# Side-chain swaps in a minibinder against a SocA-like Panacea domain protein

The starting design is a 94-residue minibinder that lays its second, third and fourth helices against its target, the antitoxin SocA-like Panacea domain-containing protein.

Starting design: KRRIVRILEYFLENLTLETVKKYSDSKDPEIHVAAFFAYEVFNGLKKGLSKEEILKKIEEAKEISEDYVSEGGTGISASEIDEMVKAVREFLKQ

Target: MAELRDIIAHILKTYPTRYDMSNARLTKLVYLSDWRHCLRTNSQISNIKWFFNNFGPFVWDIKDTAKENPHIFELETTTNMYGDQKTIFILNSKDYSPRLSEEEMKSIDHVINETKNLNWDQFIRLVYSTFPIASAERYTYIDLIEKAKEYMS

This is the structural model for those sequences.
């Protein structure tokens, strides 16, 4: 199990469009990484208790982690020409070395490789197609370890 | 009145978990987002949260919705989301 700040930092270092990393995308990348790791190792990378809300798996933990580590991360609100706002994550410390095991990095890197060329609609369809979301009831917490056991049985 | 606000007002007038869950599966982005706001009101009332606590949950729902609409081509504007917040505030005054 790894610290959430290290998972986020690794993604922010390696994702191809990392300079435009929204809270929505980052949250789904961490979810997919936890799910991939559960399938491979029967353990979660993070200690997140995933909640199934209207937009799929969601928690505040990721945004809270960035706020708690201002020497590593910055949250920036950008506004497009139509007035739409989004929050993006910025890695302030390029020299920060995430503390992740090789197996944890393999899980995260697999997810990065599988998602980096997807447009938003394709990315969200991938998230909803994962067994934990496809088999869960909305407005419940999802136990990814239990879902991995169920999926592989 | 904007369509998404009329949808939300309908949900608030018929505020049950069954209604909210049914419409939270909608492929229509406006119905889906309105159902999300309605869920947060329903859940807050069920938990006995104060008006101020429910409005805080609605500001969180706004933030979540803005993040998702900014990534997709949903056609839902920031002003429409702001009008939904106002509709919830008015509902809670009753």
């Amino acid at each position: 199990m790894a610290e959430l700040r290290d998972i986020i930092a690794h993604i922010l270092k390696t994702y191809p469009t990392r300079y435009d990393m929204s809270n929505a995308r980052l949250t789904k990348l961490v979810y997919l990484s936890d799910w991939r790791h559960c399938l491979r190792t029967n353990s979660q990378i993070s200690n997140i208790k995933w909640f199934f809300n209207n937009f799929g798996p969601f928690v505040w933990d990721i945004k809270d982690t960035a706020k708690e580590n201002p020497h590593i991360f910055e949250l920036e609100t950008t506004t497009n020409m139509y007035g739409d706002q989004k929050t993006i994550f910025i890695l302030n410390s390029k020299d920060y070395s995430p503390r992740l095991s090789e197996e944890e990095m393999k899980s995260i890197d697999h997810v990065i490789n599988e998602t980096k060329n997807l447009n938003w609609d394709q990315f969200i369809r991938l998230v909803y197609s994962t067994f934990p979301i496809a088999s869960a009831e909305r407005y419940t917490y999802i136990d990814l370890i239990e879902k991995a056991k169920e999926y592989m049985s | 009145k904007r369509r998404i606000v009329r949808i939300l007002e309908y949900f608030l007038e018929n505020l049950t978990l069954e209604t909210v869950k049914k419409y939270s599966d909608s492929k229509d982005p406006e119905i889906h987002v309105a159902a999300f706001f309605a869920y947060e009101v329903f859940n807050g009332l069920k938990k006995g949260l104060s008006k101020e606590e429910i409005l805080k949950k609605i500001e969180e729902a706004k933030e979540i919705s803005e993040d998702y609409v900014s990534e997709g081509g949903t056609g839902i504007s920031a002003s429409e989301i702001d009008e939904m917040v106002k509709a919830v505030r008015e509902f809670l005054k009753q």

All structures here are generated by a model, and effects on binding are predicted from them rather than measured.

Binder helix 2 meets the target loop bearing E137, R138 and Y139, while helix 3 covers target N54 and F55. Helix 4 runs from target W60 past target F55 to a polar patch formed by target S22, N23, R25 and K86. Each design is made from and compared with the reference, the best design so far. Swaps are always in the binder, and residues belong to the binder unless marked as the target's.

## The polar patch and the target loops

The first design combines S24L, D25N and E71D, and predicted affinity decreases sharply. Leucine cannot make the serine's side-chain hydrogen bonds to target N54 and Y139, and N25 reduces a salt bridge with target R138 to a hydrogen bond. The shorter D71 still reaches target S22 but loses the salt bridges to target R25 and K86. The binder also shifts, so the cost is probably spread across the interface.

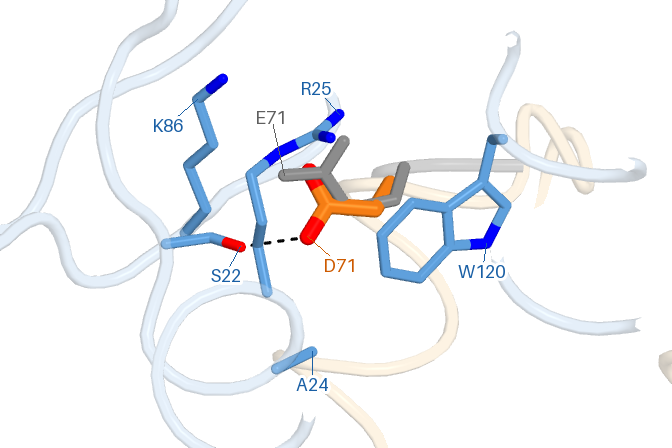
E71D beside target S22, R25, K86 and W120, with the old side chain in gray, the new one in orange and target residues in blue. Here and below, any dashes link polar atoms that lie close in one sampled model; the text goes by what most predictions agree on, which may be fewer bonds.

With K22E, F36R and G72N, the design scores far below the reference and has no reliable placement on the target. Of the original residues, only F36 is substantially engaged, lying against target N54 and F55. Putting a charge in place of that ring is the likeliest cause, although the swaps are not separated.

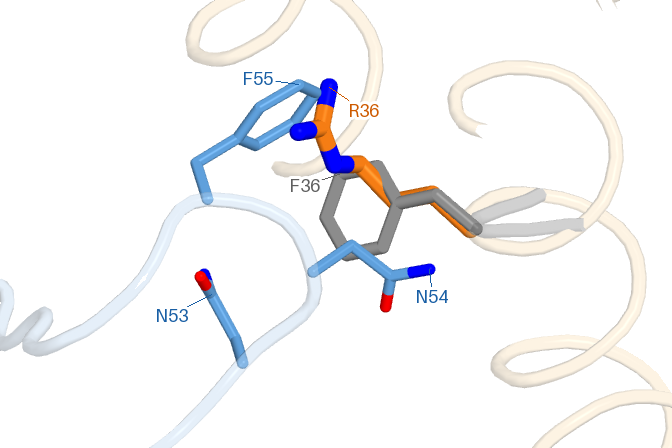
F36R near target N53, N54 and F55, superimposed on the reference pose.

Y39M, D67S and E71Q make the modelled interaction much weaker. In the reference, Y39 rests on target Y139, D67 hydrogen-bonds to target N23 and the target T87 backbone, and E71 pairs with target R25 and K86. The new contacts are uncertain, but removing both carboxylates plausibly leaves this basic region without a complementary partner.

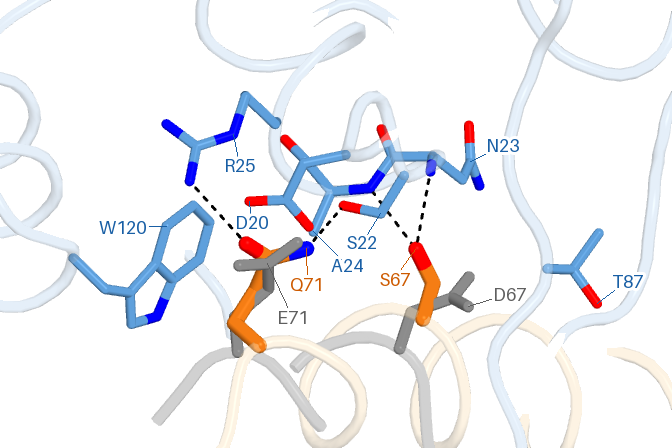
E71Q and D67S among target S22, N23, R25 and T87.

Next come Y68L and G72R, and predicted affinity decreases. Leucine keeps the tyrosine's contact with target F55 and adds target A24, while R72, like the glycine, only grazes target W120. Farther away, S24 exchanges its hydrogen bonds for a different one to target R138. A smaller residue at 68 may fill the site less well, but the local contacts do not clearly explain the loss.

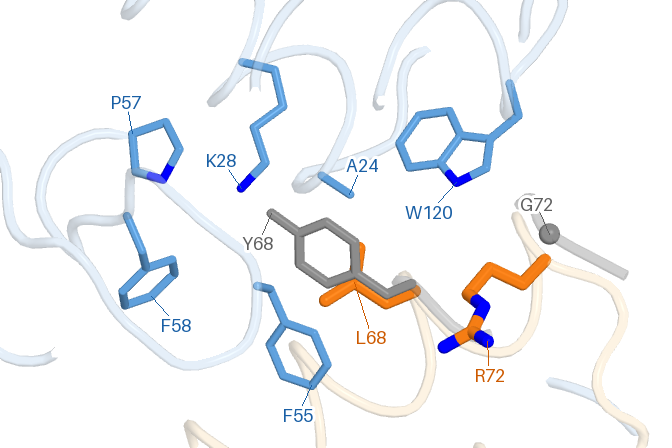
Y68L and G72R with target A24, K28, F55 and W120.

The design carrying F36I and E63D scores far below the reference. Its position is unresolved, whereas the reference has F36 against target N54 and F55, and E63 lying on target W60 and paired with target K63. The swaps preserve hydrophobicity and charge respectively, which suggests that shape or reach matters at one or both sites.

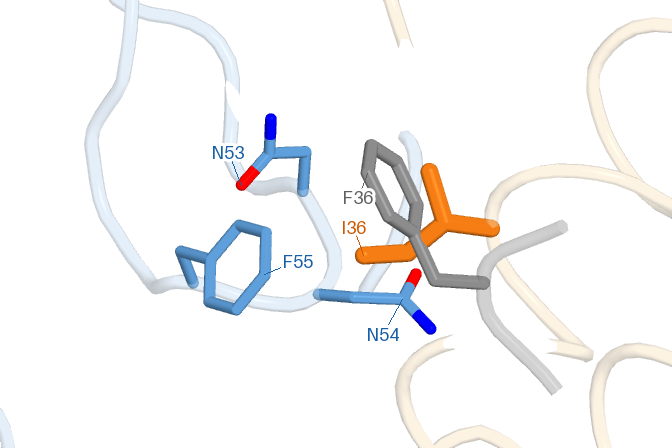
F36I beside target N53, N54 and F55.

After K21H, F36K and S65I, the modelled interaction gets much weaker, and no dependable pose emerges. The swaps remove the lysine that pairs with target E137 and the ring at 36, and they enlarge a serine that only brushes target F55. Loss of the ring is again a candidate cause, though any of these could contribute.

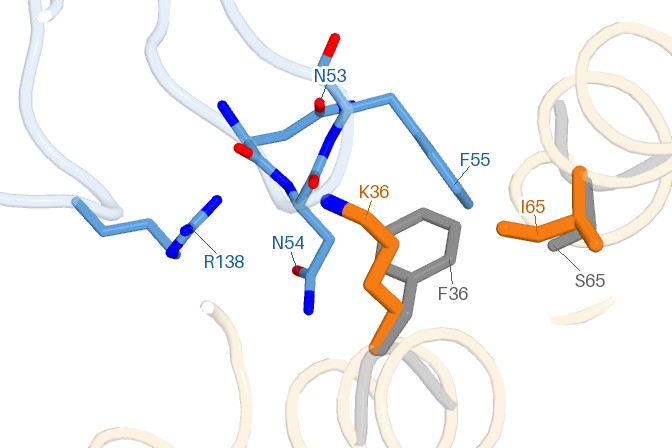
F36K and S65I on the reference pose, with target N54, F55 and R138.

## Helix 4 and the target's aromatic surface

Pairing E60I with E71R greatly decreases predicted affinity. The model cannot settle how this binder sits. E60 originally leans on target W60, while E71 hydrogen-bonds to target S22 and bridges target R25 and K86. An arginine at 71 would face those positive charges, making repulsion a reasonable explanation.

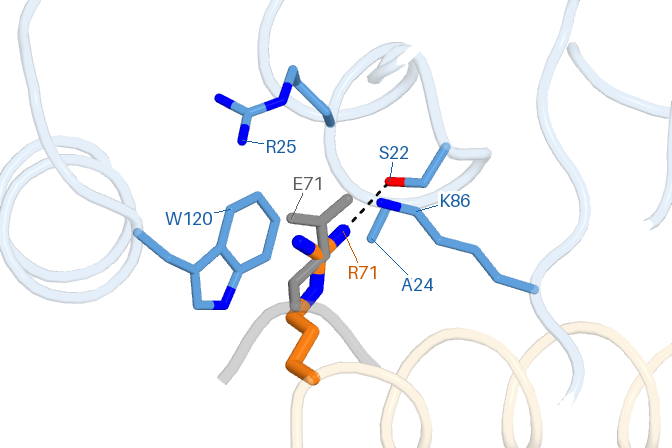
E71R with target S22, R25, K86 and W120.

Y39F, E63V and D67H give a design that scores below the reference. F39 retains target Y139 and adds target F51. V63 loses the salt bridge to target K63 and the packing against target W60. H67 keeps the hydrogen bond to the target T87 backbone and meets target S22 and K86, but gives up target N23. The lost polar contacts, along with rearranged bonding at S24, may outweigh the new packing.

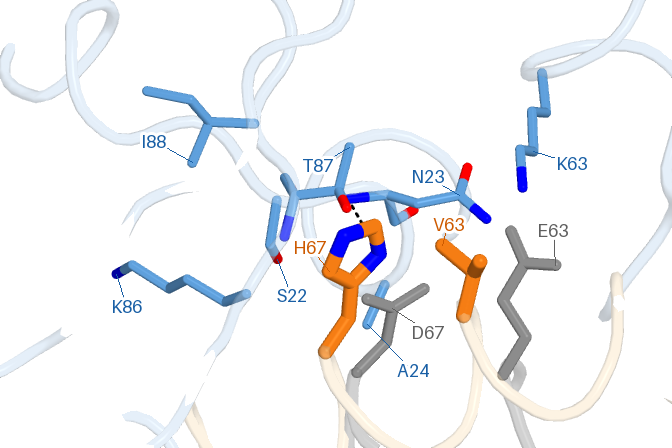
D67H and E63V near target S22, N23, K63, K86 and T87.

When F36R accompanies I64Y, the modelled interaction is far weaker, with no trustworthy arrangement of the complex. In the reference, I64 nestles among target F55, F58 and W60, where a branched hydrocarbon suits the surrounding rings. Tyrosine may crowd this site, but the loss of F36 against target N54 and F55 could also account for the result.

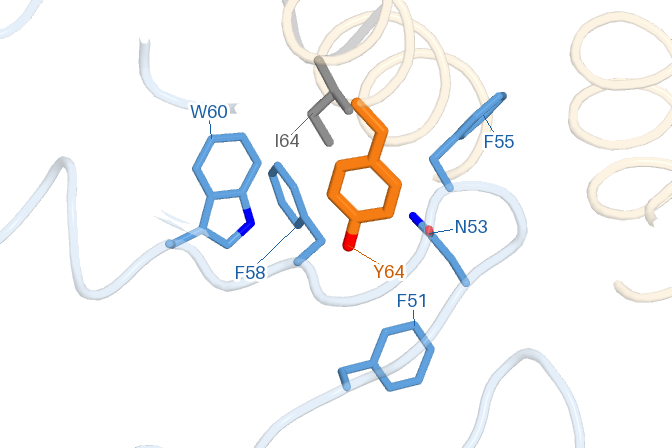
I64Y among target F51, F55, F58 and W60.

Swapping in Y39V, D67Q and E71R decreases predicted affinity steeply and leaves the pose in doubt. Valine removes the ring that meets target Y139. The other swaps turn an acidic stretch of helix 4 positive, which probably suits target R25 and K86 poorly.

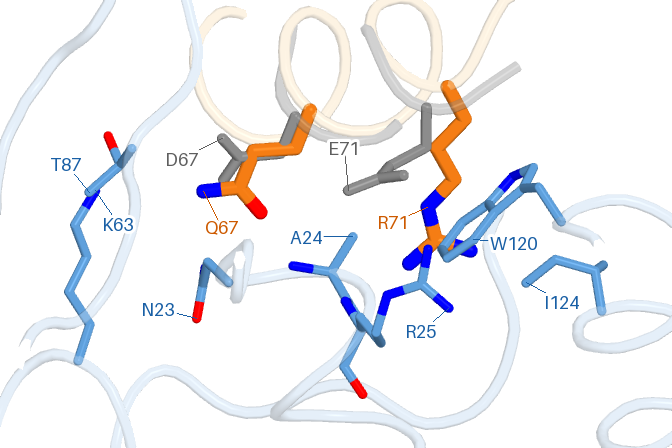
E71R and D67Q overlaid on the reference pose, near target N23, R25, T87 and W120.

With F36Y and E60K, predicted affinity is essentially unchanged. Y36 lies against target N54 and F55 just as phenylalanine does, supporting the idea that this position favors an aromatic ring. K60 keeps the contact with target W60 despite the charge reversal, perhaps through the hydrocarbon stem that both side chains have. Neither swap is kept, and the starting design remains the reference.

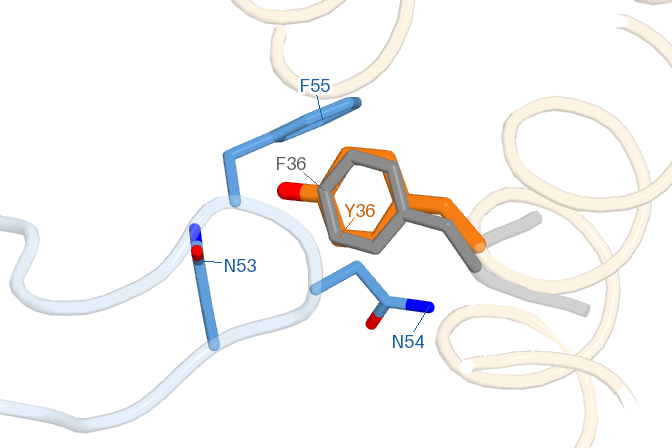
F36Y alongside target N53, N54 and F55.

## Around target F55 and Y139

F11L and G73M together make the modelled interaction stronger. Position 11 has no persistent target contact before or after, while M73 lightly touches target F55 and W120, where glycine made no steady contact. Elsewhere, hydrogen bonds appear from the H32 backbone to target N54, from E60 to target W60 and from D67 to the target A24 backbone, although H32 leaves target F55. The gain may therefore reflect a subtle reseating of the binder. Both swaps enter the new reference.

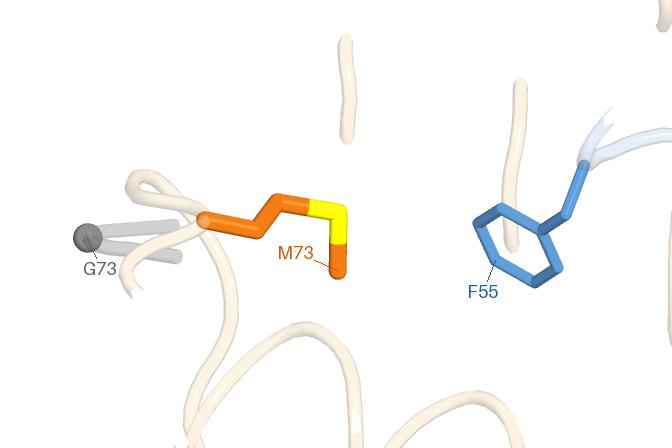
G73M next to target F55.

Adding V20A, H32F and S77T increases predicted affinity. F32 trades the histidine's hydrogen bonds with target N54 for packing against target F55, A20 keeps the valine's contact with target Y139, and position 77 still has no steady partner. Contacts also form between L17 and target Y139, V33 and target F55, and Y39 and target N54. Fuller nonpolar coverage of the target's rings is a plausible reason, though no single swap can be credited. This design becomes the reference.

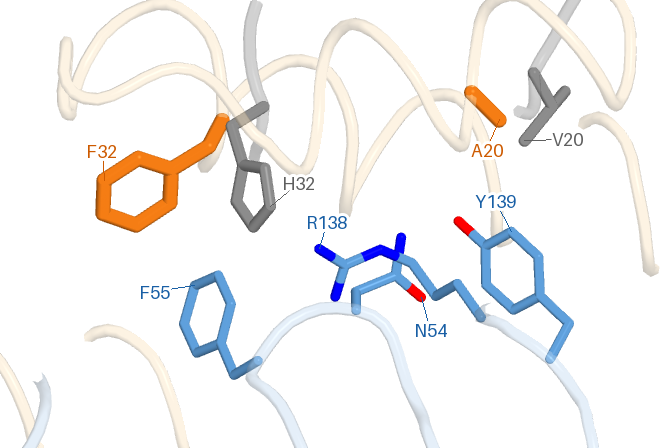
H32F and V20A with target N54, F55, R138 and Y139.

## Polar contacts of helices 2 and 4

A design with S24W, E63F and D67V scores far below this reference and cannot be placed with confidence. S24 had hydrogen-bonded to target N54, E63 had paired with target K63, and D67 had bonded to the backbone of target N23 and A24. The replacements are poorly equipped for these roles, and tryptophan may also be too bulky beside target R138.

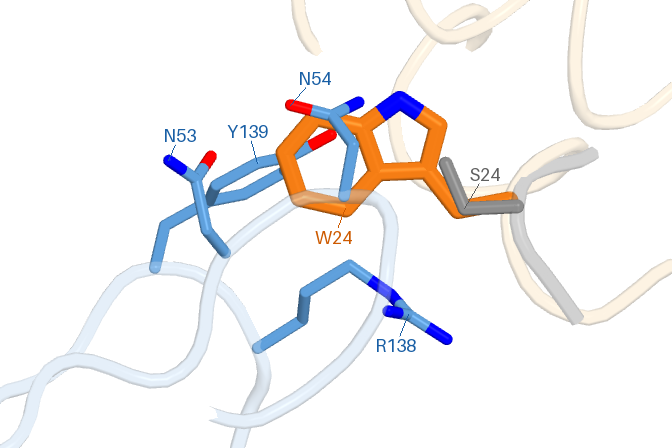
S24W laid onto the reference pose, beside target N54, R138 and Y139.

Y68F and E71D make the modelled interaction much weaker. F68 keeps the packing against target A24, F55, W120 and I124 but, lacking a hydroxyl, loses the hydrogen bond to the target F55 backbone. D71 holds target S22, K86 and W120 but no longer reaches target R25. Some packing by A20, Y39 and D67 also disappears. Even conservative swaps appear costly here, although their separate shares are unknown.

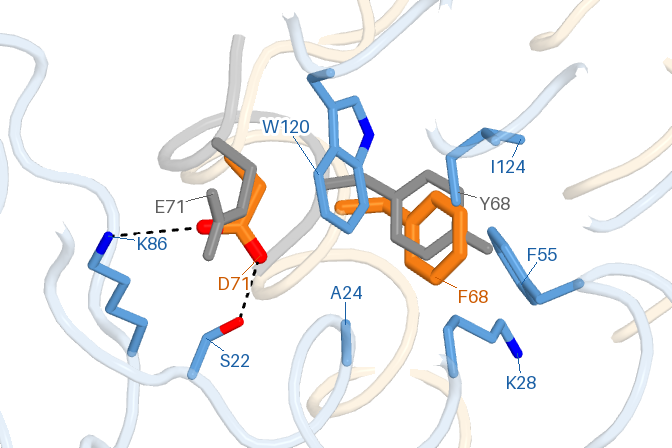
Y68F and E71D among target S22, A24, F55, K86, W120 and I124.

With K21A, D67P and E71D, predicted affinity decreases greatly, and the binding geometry is undetermined. Alanine cannot keep the salt bridge to target E137, and aspartate shortens the reach toward target R25. Proline removes the carboxylate that bonds to the backbone of target N23 and A24, and may distort helix 4 as well. The reference is retained.

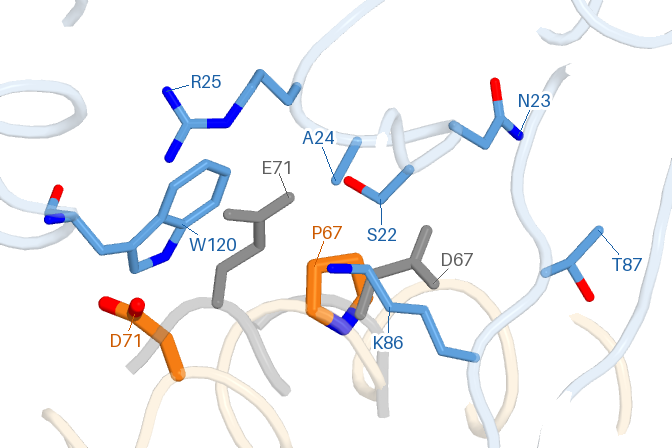
E71D and D67P placed on the reference pose, with target S22, N23, A24, R25 and K86.

## The whole interface

The best design carries F11L, V20A, H32F, G73M and S77T, and it scores far above the start, with a confidently predicted interface.

Final design: KRRIVRILEYLLENLTLETAKKYSDSKDPEIFVAAFFAYEVFNGLKKGLSKEEILKKIEEAKEISEDYVSEGMTGITASEIDEMVKAVREFLKQ

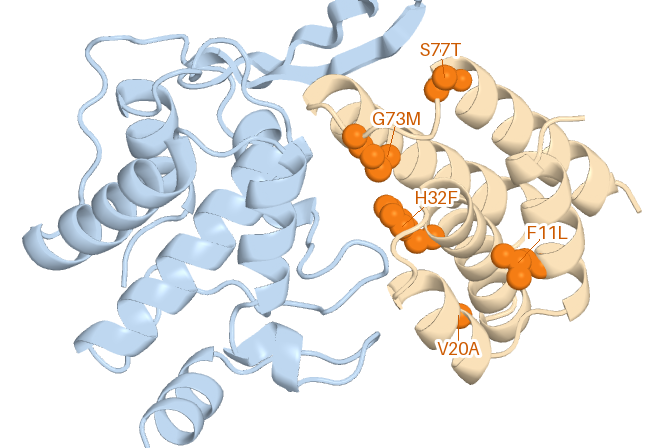
The final complex, with the target in pale blue, the binder in pale orange and side chains that differ from the start as orange spheres.

The predictions favor a binder that surrounds target F55 with largely nonpolar side chains: phenylalanine at 32, valine at 33, phenylalanine or tyrosine at 36, isoleucine at 64 and tyrosine at 68. A second cluster, L17, A20 and Y39, covers target Y139. Around this packing they favor matched polar partners, notably a glutamate at 71 long enough to reach both target R25 and K86. D67 engages the target backbone, E63 pairs with target K63, a small S24 bonds to target N54, and K21 and D25 complement target E137 and R138.

Because the swaps come in groups, these preferences are inferences. The changes to avoid, as modelled, are removing the ring at 36 or 39, shortening, neutralizing or reversing the acid at 71, replacing E63, D67 or Y68, and placing a bulky hydrophobic residue at 24.